Mutating a nanobody against a Zophobas morio peptidase

The target was a papain-family (peptidase C1A) domain-containing protein from the beetle Zophobas morio. Its site combined a hydrophobic strand surface and a lysine with surrounding loops and part of a helix. Every structure and binding effect described here was computed, not measured.

Target sequence: MLFDTNNETSQSVTKINGVYDLLSGDENSLAKAVANNGPVSVGIDATDQLQFYNGGVLYDSTCNDRDLNHGVLVVGYGSEDGYDYWIVKNSWGPQWGESDFYRPIRNHGNNCGIATAASYPSS

Starting nanobody: QVQLQESGGGLVQAGGSLRLSCAASGSTSNIVLMDWDRQAPGKQRELVATIVNGKNPYYADSVKGRFTISRDNAKNTVYLQMNSLKPEDTAVYYCNALEIDSGGRMSSYWGQGTQVTVSS

Predicted starting complex, target first:
Amino acid sequence: MLFDTNNETSQSVTKINGVYDLLSGDENSLAKAVANNGPVSVGIDATDQLQFYNGGVLYDSTCNDRDLNHGVLVVGYGSEDGYDYWIVKNSWGPQWGESDFYRPIRNHGNNCGIATAASYPSS
Amino acid sequence: QVQLQESGGGLVQAGGSLRLSCAASGSTSNIVLMDWDRQAPGKQRELVATIVNGKNPYYADSVKGRFTISRDNAKNTVYLQMNSLKPEDTAVYYCNALEIDSGGRMSSYWGQGTQVTVSS
């Protein structure tokens, strides 16, 4: 399922300047925000492994969780064959990844900093 | 199969408005998300706006407050209302739809694009 509300965990959210800031690095908070509020803008450490990604759940062993250089949009999450993943819209065109989407590993050490600087507008 | 057709592009003066449409046809019942991307000459493609049923829409910072994405489910059509247009909004605008079937398989569909040109 693209949006999995059954796995929600309680999370503290602090509103600043009309934008909710999530606890840095907390992937459960990010999952709850995506499930409850909708797409969440995040930063990632985009690397050559991401540039050459062509499908499947991605674990990037070369990125770090703090030197973010690329903005993407988390639109959902799921699980496949025992691996948790995010569903992320990129902006590199339909020929990249899973037709401009990719599925980075989730709940595996905040891979590439996906939960490091997550934010979304208040409504 | 889903087919997407954009329309509503054109030439407009800065400060003006346009409304883009993206009509989806075919087997549309599993579409979970629709978005607009754009690409200007010599620039990287960028995500402009995303709509997910029952969720808050997303807007890129460069268009926030000026653009509004909406959906007419009866017509299987997504709109992008573009107000206060600037020359930097000049681009080909592409519609995209993400489909997820009952087994969790993802498929994405793209339109051919519609040109928006904003003159100063």

Numbering runs sequentially along each chain, and residues belong to the nanobody unless labelled as the target's. Each variant was compared with the reference, the best design up to that point, beginning with the starting nanobody.

1. K55S+I100F+M106W changed two loops. In CDR2, K55 had hydrogen-bonded to the backbone of target A35 and lain against target G38. In CDR3, I100 had touched target L2, and M106 target I87 and R103. Predicted engagement of the target waned sharply. No reliable binding pose emerged, so the cause could have been the missing lysine, the bulky new rings, or both.

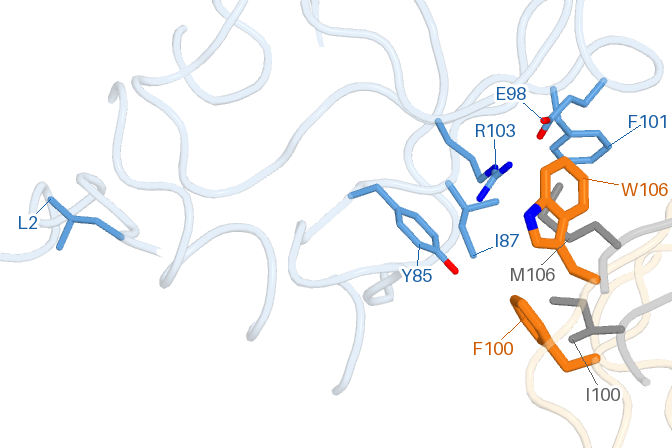
M106W and I100F near target L2, I87 and R103, with old side chains gray, new ones orange and target residues blue. The close-ups each come from a single predicted structure, whose polar contacts are dashed; the text follows the consensus of the predictions, so the two can differ.

2. Y58F removed the hydroxyl from a CDR2 tyrosine that rested on target L73. Predicted affinity stayed about level, and Y58 was kept. Phenylalanine made the same contact, suggesting that the ring mattered more than its hydroxyl.

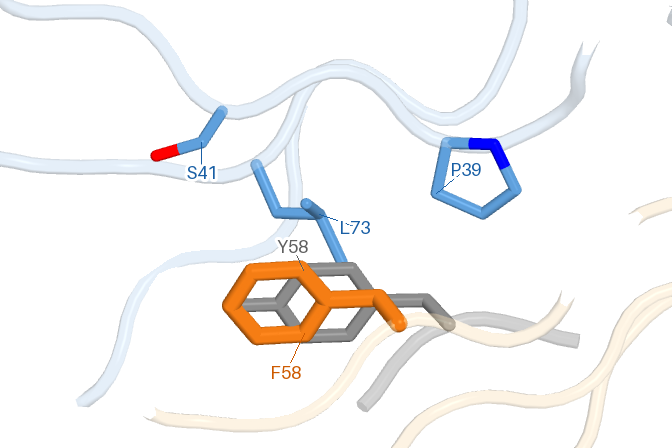
Y58F beside target P39, S41 and L73.

3. L33F+D35E enlarged two CDR1 residues. L33 had nestled against target V75 and F101, while D35 had grazed target K89 and F101. The pair greatly destabilized the modelled complex. The nanobody could not be placed with confidence, perhaps because this patch lacked room for one or both larger side chains.

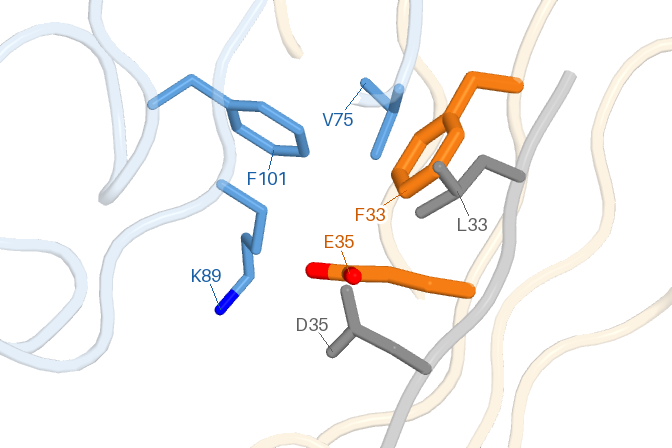
L33F+D35E with target V75, K89 and F101.

4. S108K put a long, positive side chain in CDR3, where serine had sat against target F101. Computed engagement fell steeply. There was no dependable pose to inspect, but lysine may have been hard to accommodate so close to the aromatic ring.

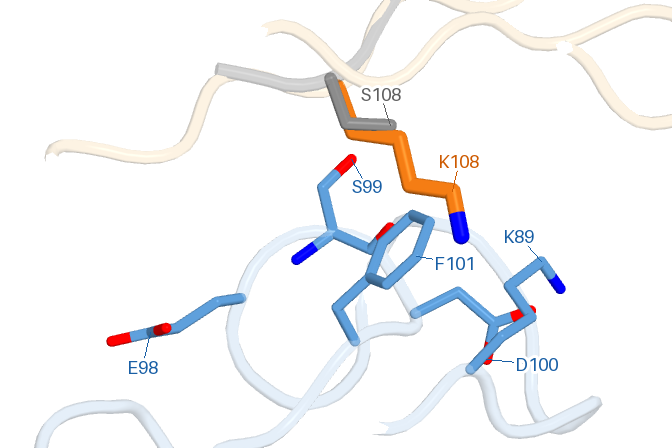
S108K laid onto the reference pose, near target K89, S99 and F101.

5. E99Q neutralized a CDR3 glutamate that had no lasting contact with the target. Predicted affinity rose, and this variant became the reference. Glutamine made no lasting contact either, so direct interactions did not explain the gain. Removing a negative charge may have eased longer-range repulsion from target E98 and D100.

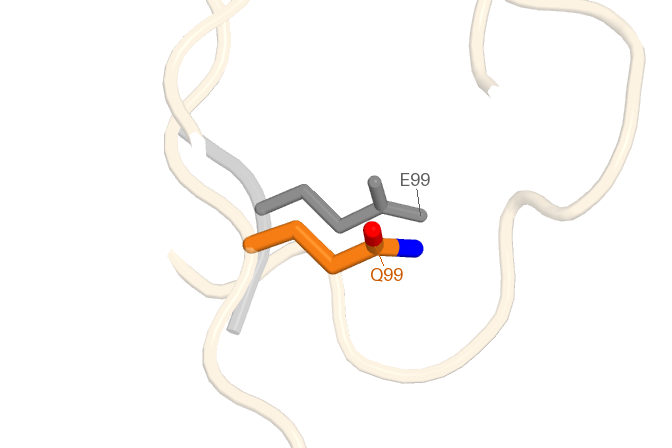
E99Q, with no target residue close enough to draw.

6. S102R+S108A altered two CDR3 serines. S102 had no regular partner, whereas S108 in the new reference touched target S99 and F101 and hydrogen-bonded to the former's backbone. The modelled complex was much less stable. R102 found no partner, and A108 kept only the contact with target F101. Either the lost hydrogen bond or the added charge could have been responsible.

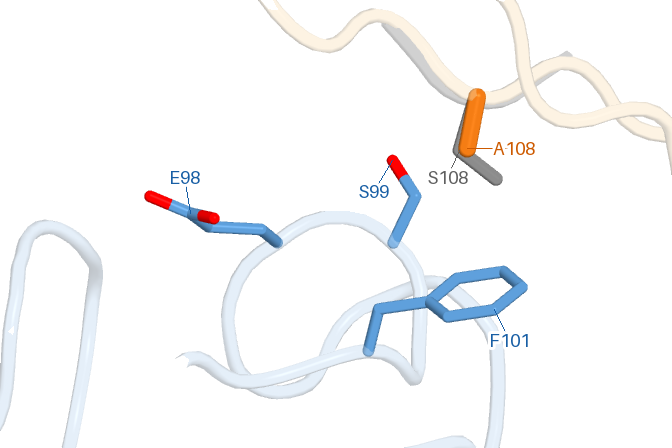
S108A beside target E98, S99 and F101.

7. S102R+G103S+S108A made the same two mutations and also replaced a CDR3 glycine that lacked steady contacts. Predicted engagement again dropped far below the reference. R102 and S103 had no stable partners, and A108 lost the hydrogen bond, although N96 now reached target F101. Neither the extra serine nor that contact appeared to compensate.

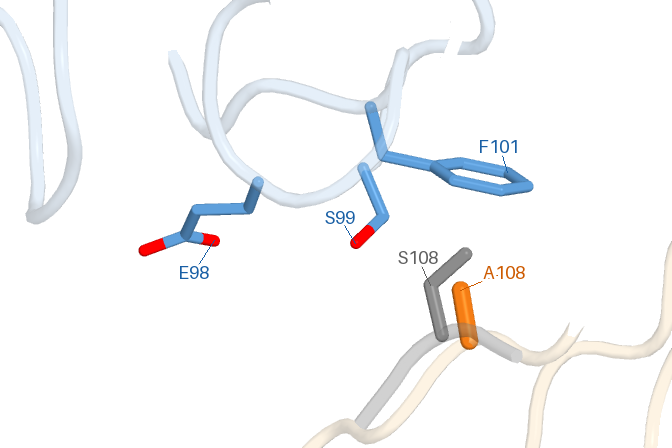
S108A in this variant, with target E98, S99 and F101.

8. D35N+T50I+L98W spanned all three CDRs. D35 had brushed target K89 and F101, T50 had leaned on target L73, and L98 on target F101. Expected affinity went down sharply. W98 reached target E98 as well as F101, while N35 and I50 made only glancing contacts. The nanobody shifted, gaining some CDR2 contacts but losing the S108 hydrogen bond and parting L47 from target L73 and M106 from target R103. The large tryptophan may have levered it out of position, though no mutation was tested alone.

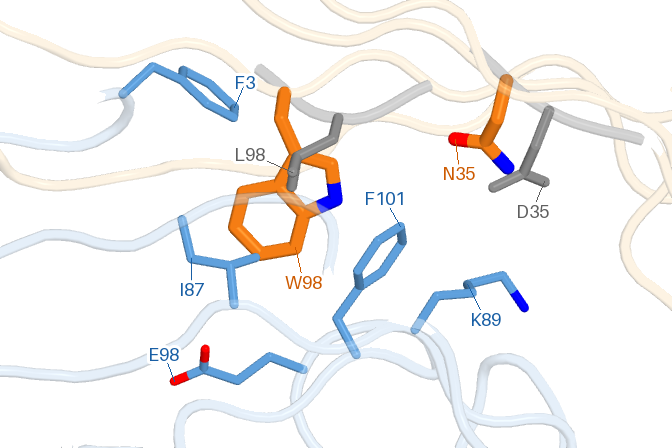
L98W and D35N among target K89, E98 and F101.

9. R105K+S108A exchanged a CDR3 arginine without steady contacts for lysine, and again replaced the serine next to target S99 and F101. The pair stabilized the modelled complex and was carried forward. K105 had no steady partner, while A108 and N96 both lay against target F101. The serine's hydrogen bond was evidently dispensable, which cast suspicion on S102R in variants 6 and 7. The gain itself could not be assigned to either mutation.

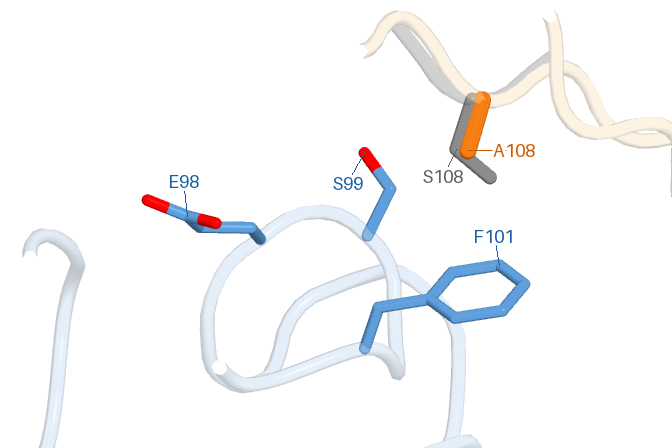
S108A facing target E98, S99 and F101.

10. L33Y+T50I+L98V reshaped the hydrophobic contact area, where L33 had met target V75 and F101, T50 target L73, and L98 target F101. Predicted engagement weakened greatly. Y33 hydrogen-bonded to the backbone of target V75 but left target F101, which V98 still touched, and I50 moved to target P39. The pose shifted, once more separating L47 from target L73. A new hydrogen bond apparently could not make up for the altered fit.

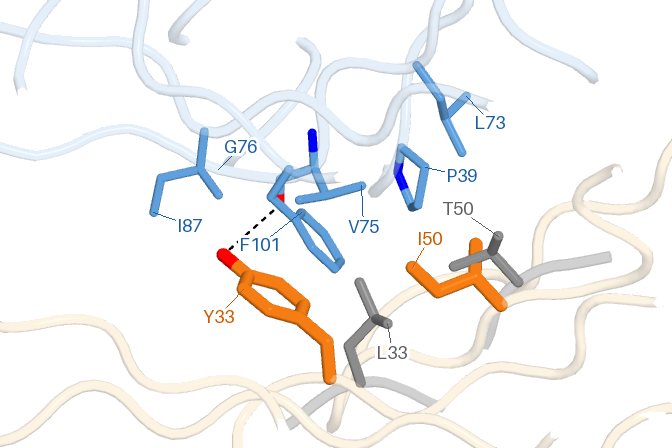
L33Y and T50I with target P39, L73, V75 and F101.

11. I100M replaced a branched CDR3 side chain, in contact with target L2, with a more flexible one. Computed affinity plunged. No trustworthy pose remained to explain why, though isoleucine's branching may have helped shape the loop.

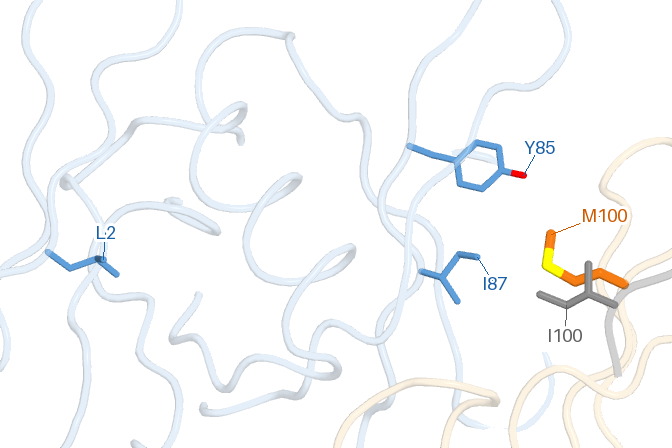
I100M near target L2, Y85 and I87.

12. N56D+I100L+A108P changed a CDR2 asparagine whose backbone had hydrogen-bonded to that of target N37, along with the CDR3 residues touching target L2 and F101. The combination was predicted to destabilize the complex severely. No convincing pose was found. Proline's backbone constraint, the new negative charge and the altered branching were all plausible causes.

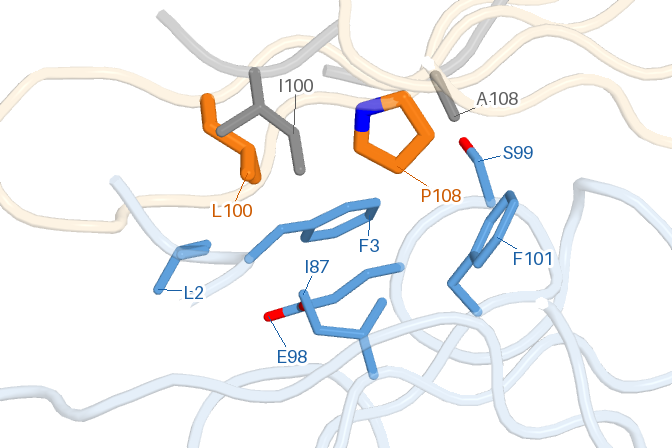
A108P and I100L with target L2, S99 and F101.

13. S29E+D35N+S107A replaced two serines without lasting contacts, in CDR1 and CDR3, and the aspartate that skimmed target K89. Predicted engagement intensified, making this the new reference. N35 settled against target K89, while E29 and A107 had no steady partners. N96 lost contact with target F101, and W110 with target K89. A neutral amide may have suited a lysine already salt-bridged to framework D37. However, D35N was never isolated and had also been part of the much poorer variant 8.

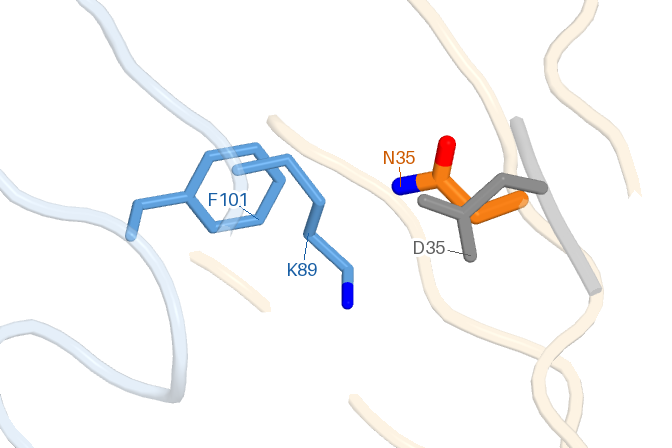
D35N beside target K89 and F101.

14. Y58L+I100V+G104F removed the ring that by now covered target P39 and L73, and changed two CDR3 residues that lightly touched target I87 and Y85, respectively. Predicted affinity was far lower. L58 held only target L73, and V100 and F104 made no consistent contacts. N56 also lost hydrogen bonds to target N37, so the ring may have helped seat CDR2, though the CDR3 mutations could have contributed.

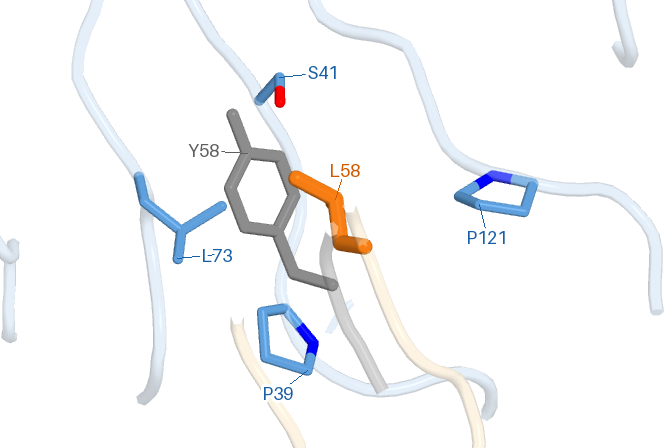
Y58L with target P39, S41 and L73.

15. N35Q lengthened the CDR1 amide lying against target K89 by one carbon. This strongly destabilized the modelled complex. Q35 still touched that lysine, but framework L47 lost contact with it and W110 regained it. The extra length probably disturbed the close fit around the lysine.

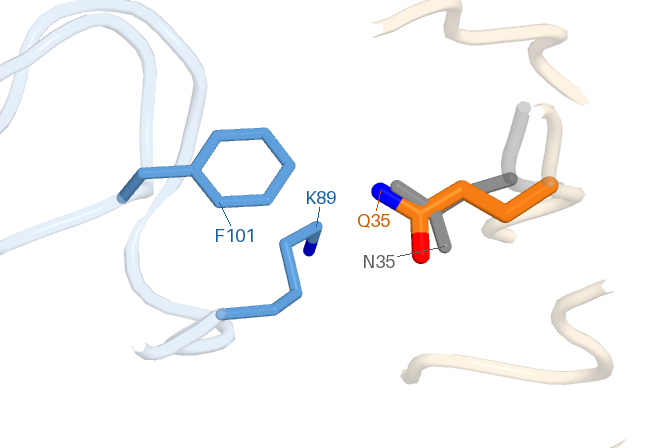
N35Q next to target K89 and F101.

The best design overall was variant 13, carrying S29E+D35N+E99Q+R105K+S107A+S108A. It was predicted to bind far better than the starting nanobody, with a confidently modelled interface.

Final nanobody: QVQLQESGGGLVQAGGSLRLSCAASGSTENIVLMNWDRQAPGKQRELVATIVNGKNPYYADSVKGRFTISRDNAKNTVYLQMNSLKPEDTAVYYCNALQIDSGGKMAAYWGQGTQVTVSS

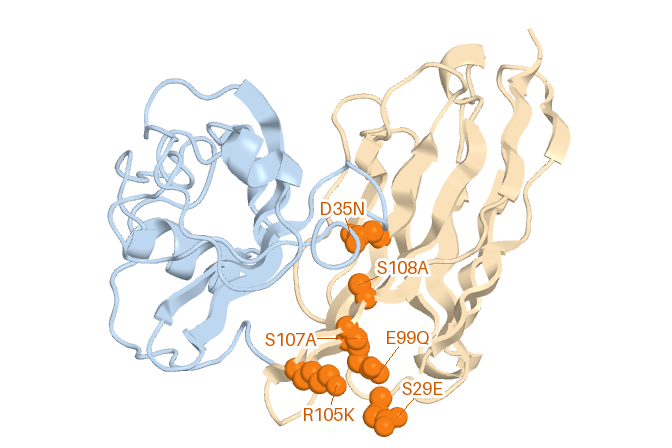
The final complex, with the target pale blue, the nanobody pale orange and the side chains that differ from the start as orange spheres.

The predictions favored compact side chains over the target's hydrophobic patch: L33, L98 and A108 around target F101, with L33 also on target V75, and L47 and T50 on target L73. Next to these, they favored an aromatic ring at position 58 and a short, neutral amide at position 35. At the edges, K55 and N56 hydrogen-bonded to target A35 and N37, while the flexible M106 lay on target I87 and R103. The unmutated framework supplied the D37 salt bridge to target K89, and set R45 and W110 against the target loop spanning G93 to D100.

The predictions disfavored glutamine at 35, methionine at 100 and lysine at 108, each tested alone. They also disfavored combinations containing R102, I50, P108 or aromatic bulk at 33, 98, 100 or 106. Predicted gains came with modest mutations that preserved the central packing, several at positions with no steady target contact.